Mutating a Minibinder Against a DUF6869 Protein

The target is a DUF6869 domain-containing protein from Verrucomicrobiae.

Target sequence: MDLPQPTVEELAASWLSGEDYTMSDGVFDAPEMAWQAILKIMQHALTDKQLALLAAGPLETLLAHHGVEFIDRIEAEAKRSPSFAHLLGGVWRREMDPALWQRVQTARGGKSW

Starting binder sequence: SNVTREEIKEKLKEVLGDMLSDEEIEDAVDELVEKYGDGMTELQLEVEIHVLRLEIERERAKQ

All structures and binding outcomes described here are computed rather than measured.

The first mutant carries Glu42Asp, in the binder's third helix, and is predicted to improve on the starting design. Glu42 forms a salt bridge with target Arg94, whereas the shorter aspartate only grazes it, so the contacts do not explain the gain. This mutant becomes the reference, the best design so far, on which further mutations are made.

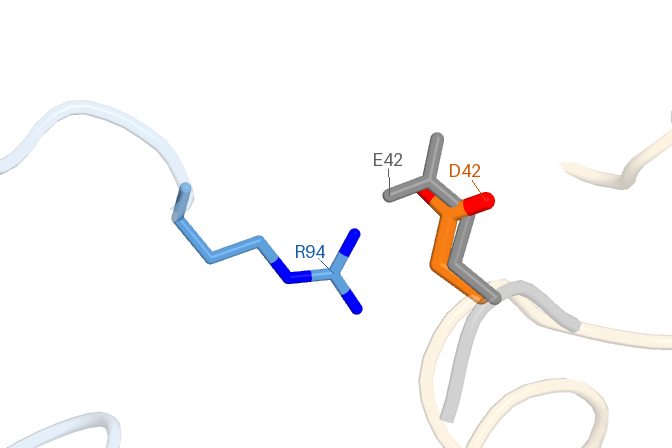
Glu42Asp beside target Arg94, with the old side chain gray, the new one orange and target residues blue. Here and below, any dashes link polar atoms that lie close in one sampled model; the text goes by what most predictions agree on, which may be fewer bonds.

According to the model, His50Arg probably lowers affinity sharply. His50, also in the third helix, lies against target Ala52, Trp92 and Trp113 and hydrogen-bonds to the Gly90 backbone. Arginine keeps these contacts and adds Ala56 and a salt bridge to Glu60. However, it brings positive charge near target Arg94, and binder Glu46 loses touch with Ala56, which may offset the additions. The reference stands.

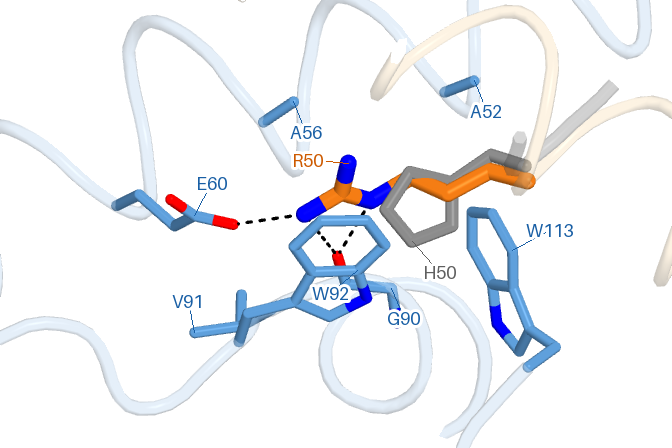
His50Arg among target Ala52, Ala56, Glu60, Gly90, Trp92 and Trp113.

Together, Leu43Phe, His50Arg, Arg53Ala and Glu57Asn are expected to make the binder far superior to the reference. Leu43 touches only target Ala56, while the broader phenylalanine also covers Leu53 and Gly57. Arg50 makes the same contacts as in the previous mutant, Ala53 still meets target Trp113, and position 57 remains peripheral. Binder Glu48 gains a salt bridge to target Lys49, and binder Glu46 no longer lies close to the like-charged target Glu60.

Since His50Arg alone fares badly, the accompanying mutations evidently make the difference, though their shares cannot be separated. All four pass into the new reference.

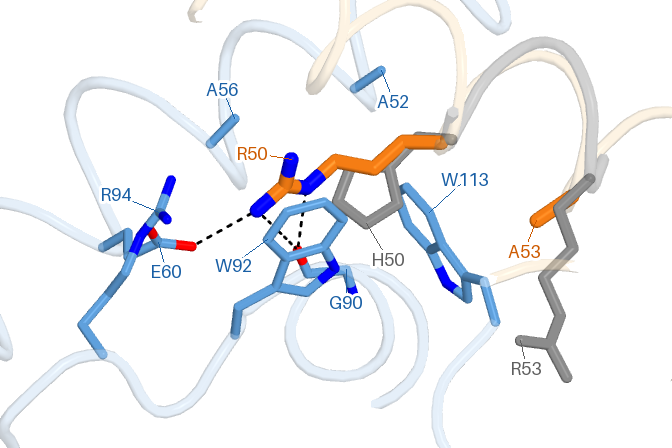
His50Arg and Arg53Ala with target Ala52, Ala56, Glu60, Gly90, Trp92, Arg94 and Trp113.

In predicted binding, Leu54Ile is a step backward from the reference. Both side chains rest against target Asp48 and Trp113, so the contacts reveal no cause. Isoleucine branches nearer the backbone and may suit the helix or this surface less well. Leucine stays.

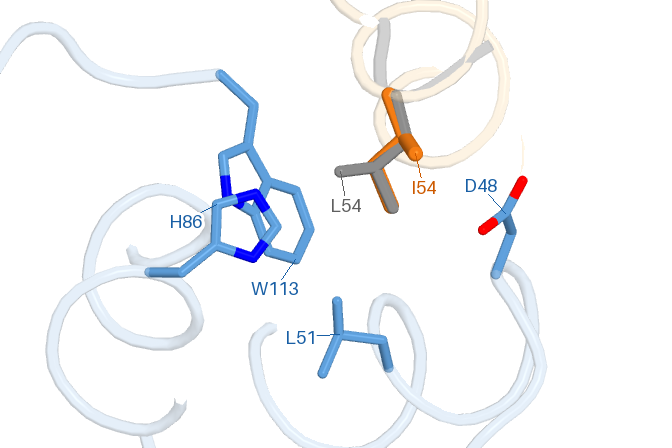
Leu54Ile near target Asp48, Leu51, His86 and Trp113.

The model suggests that Glu48Asp, Arg50Asn, Leu54Met and Glu55Val together greatly weaken binding. Asn50 hydrogen-bonds to target Gly90 and Trp92 but lacks arginine's reach to Ala52, Ala56 and Glu60. Binder Asp48 gives up the salt bridge to target Lys49. Met54 keeps leucine's partners, and Val55 removes a negative charge near target Asp48. The lost salt bridges may contribute, although binder Asp42 gains one with target Arg94.

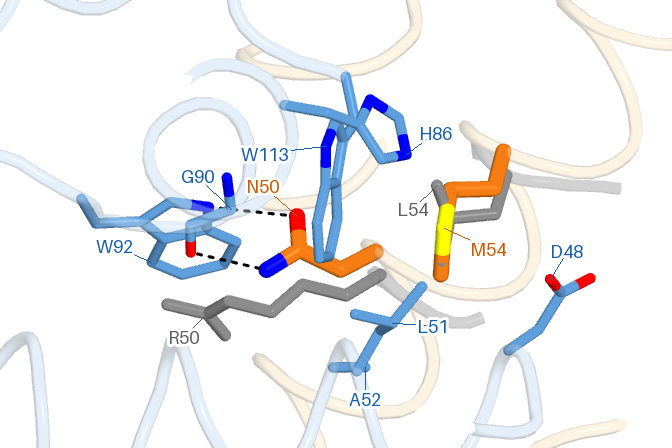
Arg50Asn and Leu54Met near target Asp48, Ala52, Gly90, Trp92 and Trp113.

Val47Met, Arg50Val, Val51Asp and Leu54Val presumably leave the binder far inferior to the reference, and the model cannot place it reliably. In the reference, these positions span the target from Asp48 and Lys49 to Glu60 and Trp113. Valine cannot reproduce arginine's polar contacts, and Asp51 would put a negative charge beside target Asp48, but the individual effects are unknown.

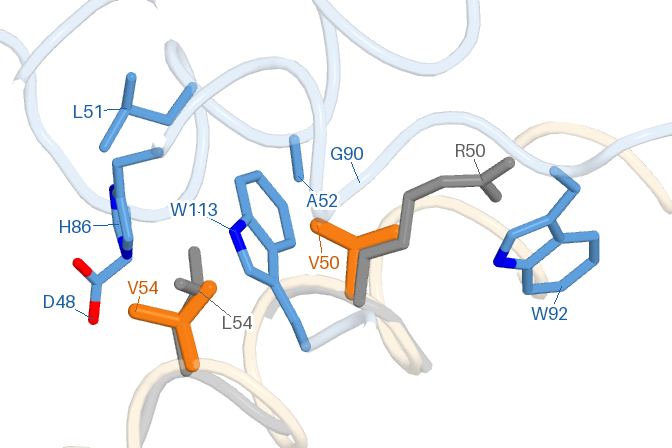
Arg50Val and Leu54Val, overlaid on the reference pose, near target Asp48, Ala52, Gly90, Trp92 and Trp113.

For computed binding, Arg50Tyr alone is a large step backward, again without a dependable bound structure. Tyrosine is large, but it is rigid and uncharged and cannot form arginine's salt bridge to target Glu60. Bulk alone seems insufficient at this position.

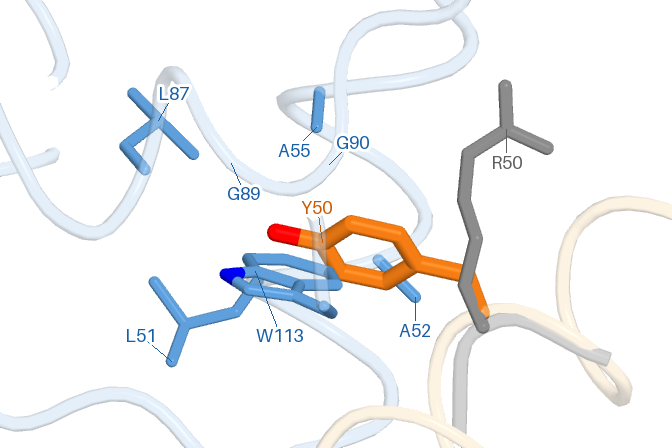
Arg50Tyr, overlaid on the reference pose, near target Leu51, Ala52, Gly90 and Trp113.

By the model's estimate, Phe43Asn probably cuts affinity severely. The phenyl ring covers target Leu53, Ala56 and Gly57, a nonpolar stretch of helix whose small residues leave room for it. The short, polar asparagine makes no lasting contact. This single mutation points to the ring's packing as an important part of the interface.

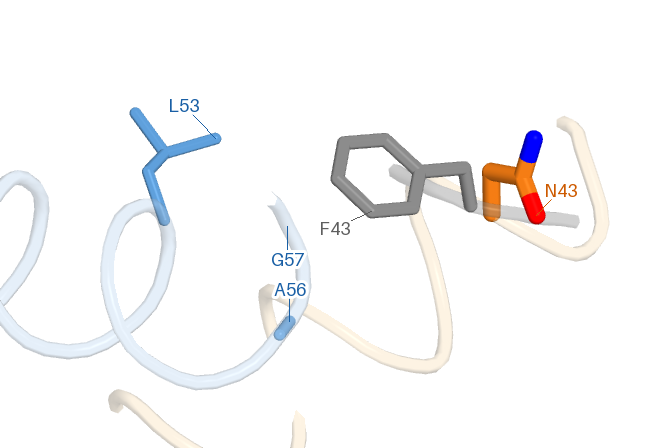
Phe43Asn opposite target Leu53, Ala56 and Gly57.

With Phe43Val, Glu46Asp, Arg50Ser and Glu55Gln, the binder is expected to fall far below the reference, and its placement is uncertain. The mutations remove the ring at 43 and the long cation at 50, and shorten Glu46, which touches target Trp92 and pairs with Arg94. Any benefit from neutralizing Glu55 near target Asp48 is hidden.

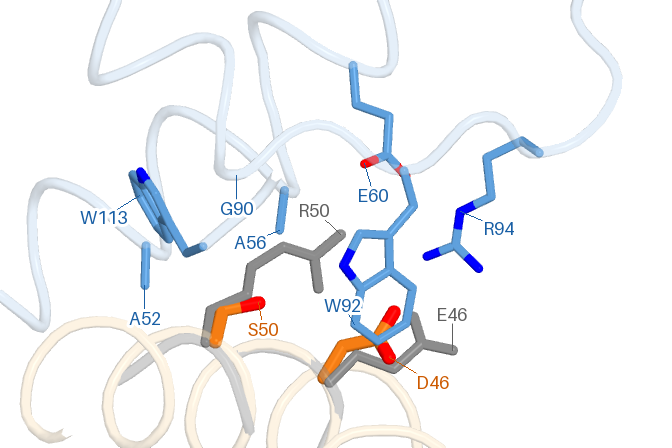
Arg50Ser and Glu46Asp, overlaid on the reference pose, near target Glu60, Gly90, Trp92, Arg94 and Trp113.

The combination of Tyr36Gln, Phe43Ser, Glu46Phe and Val51Tyr is a major setback in predicted binding. Ser43 loses hold of the target, and Gln36, in the second helix, drops a faint contact with target Lys49. Phe46 still meets target Trp92 but cannot pair with Arg94, while Tyr51 merely retains valine's partners. A new salt bridge from binder Asp18 to target Lys111 evidently does not compensate.

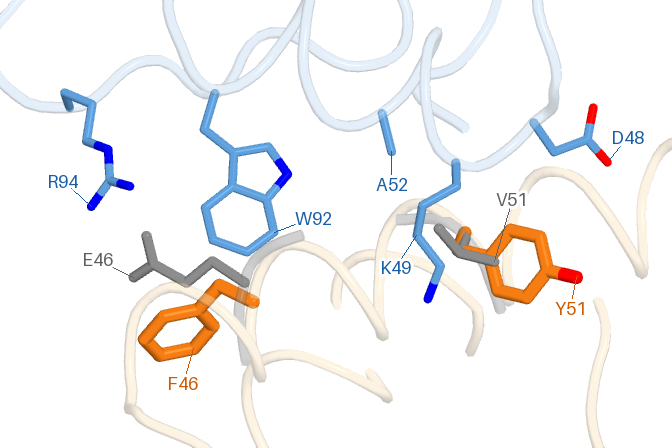
Val51Tyr and Glu46Phe with target Asp48, Lys49, Ala52, Trp92 and Arg94.

In the model, Phe43Tyr, Ile49Val, Leu54Val and Glu55Lys jointly reduce affinity by a wide margin. Tyr43 keeps target Ala56 and Gly57 but trades Leu53 for Thr22, perhaps to accommodate its hydroxyl. Val49 loses a marginal contact with target Trp92, and Val54 keeps leucine's partners with a smaller side chain. Lys55 forms no salt bridge with target Asp48 despite the opposite charge. No one mutation can be blamed.

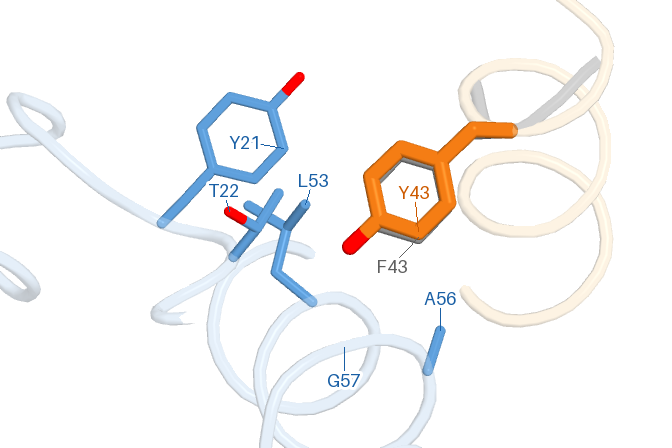
Phe43Tyr near target Tyr21, Thr22, Leu53, Ala56 and Gly57.

Val15Ile, Lys35Leu, Val51Leu and Leu54Val presumably make a much poorer binder than the reference. Ile15, in the first helix, stays against target Trp92, Leu35 removes a positive charge near target Lys49, and Leu51 adds contact with target Ala52. However, Val54 loses target Asp48, and binder Lys11 and Ala53 slip from target Trp92 and Trp113, respectively. Even conservative hydrophobic exchanges appear able to loosen the fit.

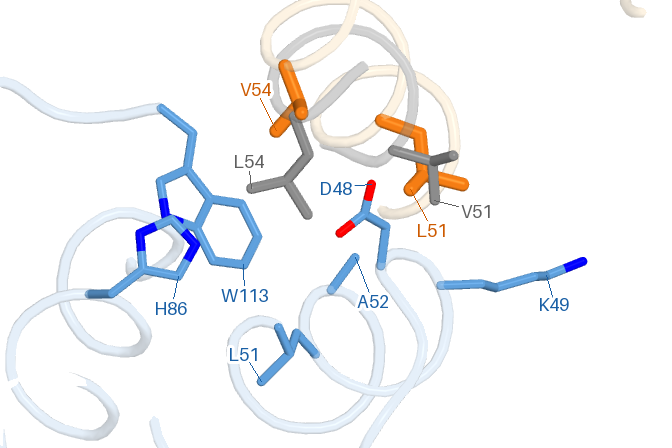
Val51Leu and Leu54Val near target Asp48, Lys49, Ala52, His86 and Trp113.

Leu54Lys falls well behind the reference in modelled binding. Lysine keeps leucine's partners and adds a salt bridge to target Asp48 and a hydrogen bond to His86. Meanwhile, binder Val47 and Val51 lose contact with target Lys49 and Asp48, respectively. The new polar bonds may not repay this lost packing and the cost of partly removing a charge from water.

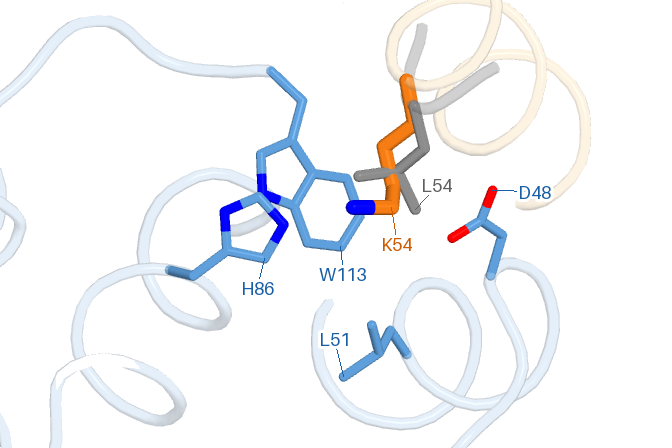
Leu54Lys with target Asp48, Leu51, His86 and Trp113.

The model indicates that Leu54Ala also lowers affinity greatly. Alanine's methyl group scarcely reaches target Asp48 and Trp113, against which leucine rests. Taken with the isoleucine and lysine mutants, this suggests that position 54 depends on size, shape and nonpolar character together.

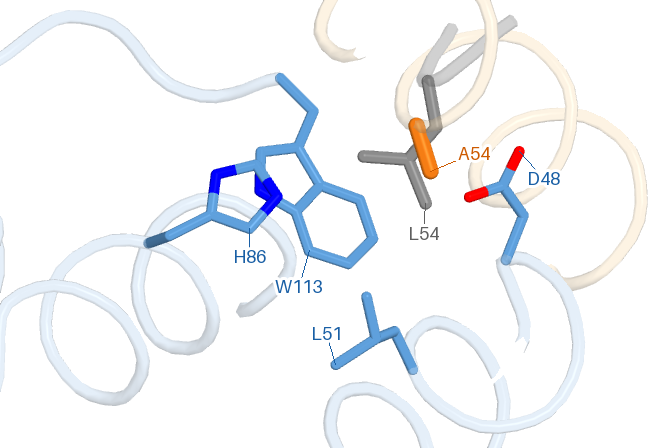
Leu54Ala facing target Asp48, Leu51, His86 and Trp113.

Lys11Arg, Glu48His, Arg50Leu and Ala53Glu are expected to leave the binder far short of the reference, and no trustworthy complex emerges. Leu50 and His48 remove the charges that pair with target Glu60 and Lys49, while Glu53 would set a carboxylate beside target Trp113. Arg11 preserves the charge of the lysine lying on target Trp92. Which mutation matters most is unresolved.

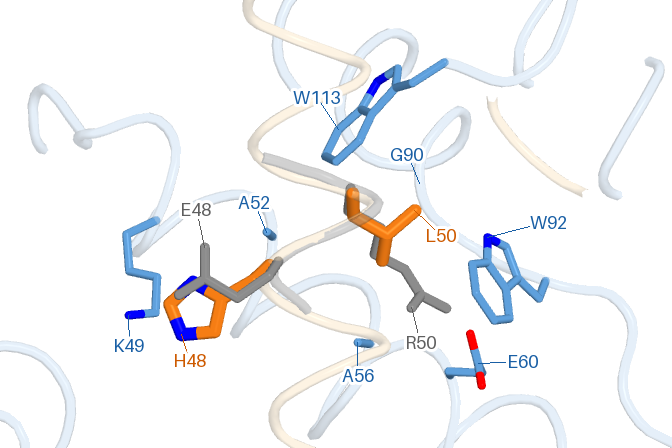
Arg50Leu and Glu48His, overlaid on the reference pose, near target Lys49, Glu60, Gly90, Trp92 and Trp113.

In predicted binding, Lys35Ala is neither a gain nor a loss. Lys35, in the second helix, sits near the like-charged target Lys49, and alanine makes no lasting contact. Any repulsion is probably weak, as expected for flexible side chains in water. The reference keeps its lysine.

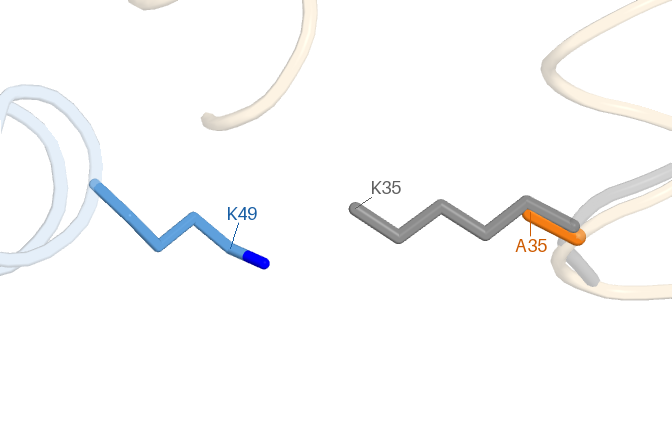
Lys35Ala near target Lys49.

According to the model, Lys35Glu, Glu46Asn, Glu48Asp and Val51Ala together probably lower affinity. Glu35 finds no steady partner, and binder Asp48 here maintains the salt bridge to target Lys49. Asn46 still touches target Trp92 but loses the salt bridge to Arg94, and Ala51 no longer reaches target Asp48. Either loss could contribute, and the mutant is not kept.

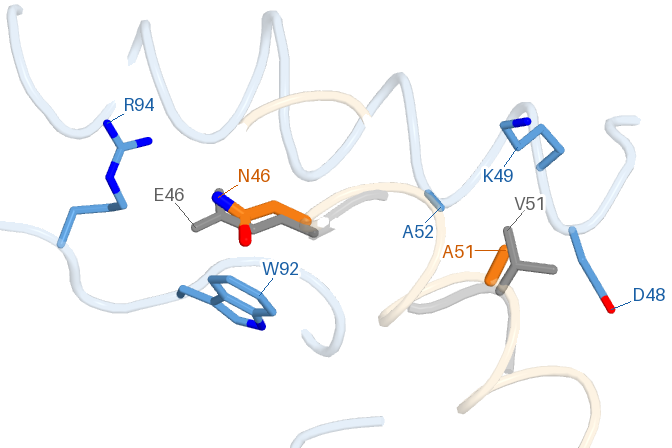
Val51Ala and Glu46Asn with target Asp48, Lys49, Ala52, Trp92 and Arg94.

The best design overall is therefore the third mutant, carrying Glu42Asp, Leu43Phe, His50Arg, Arg53Ala and Glu57Asn. Its interface is modelled with confidence, and it is predicted to bind far better than the starting design.

Final binder sequence: SNVTREEIKEKLKEVLGDMLSDEEIEDAVDELVEKYGDGMTDFQLEVEIRVLALEINRERAKQ

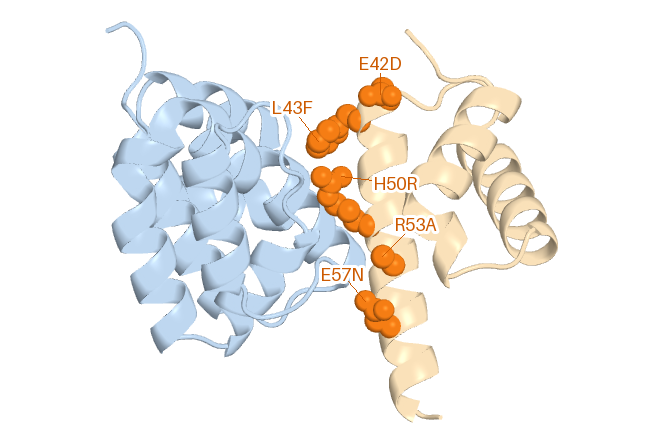
The final complex, with the target pale blue, the binder pale orange and side chains that differ from the start as orange spheres.

For this target, the predictions favor an interface carried by the binder's third helix, especially positions 43, 50 and 54. They favor phenylalanine at 43, over target Leu53, Ala56 and Gly57, and leucine at 54, against target Asp48 and Trp113. At 50 they favor arginine, reaching target Glu60 and the Gly90 backbone, but only in company with the mutations at 43, 53 and 57.

Aspartate is preferred to glutamate at 42. Less directly, the predictions support glutamates at 46 and 48, paired with target Arg94 and Lys49, and valines at 47 and 51. Position 35 appears tolerant. The choices to avoid are a small polar residue at 43, an uncharged replacement for Arg50, and a tiny, charged or β-branched residue at 54, even one that offers an extra salt bridge.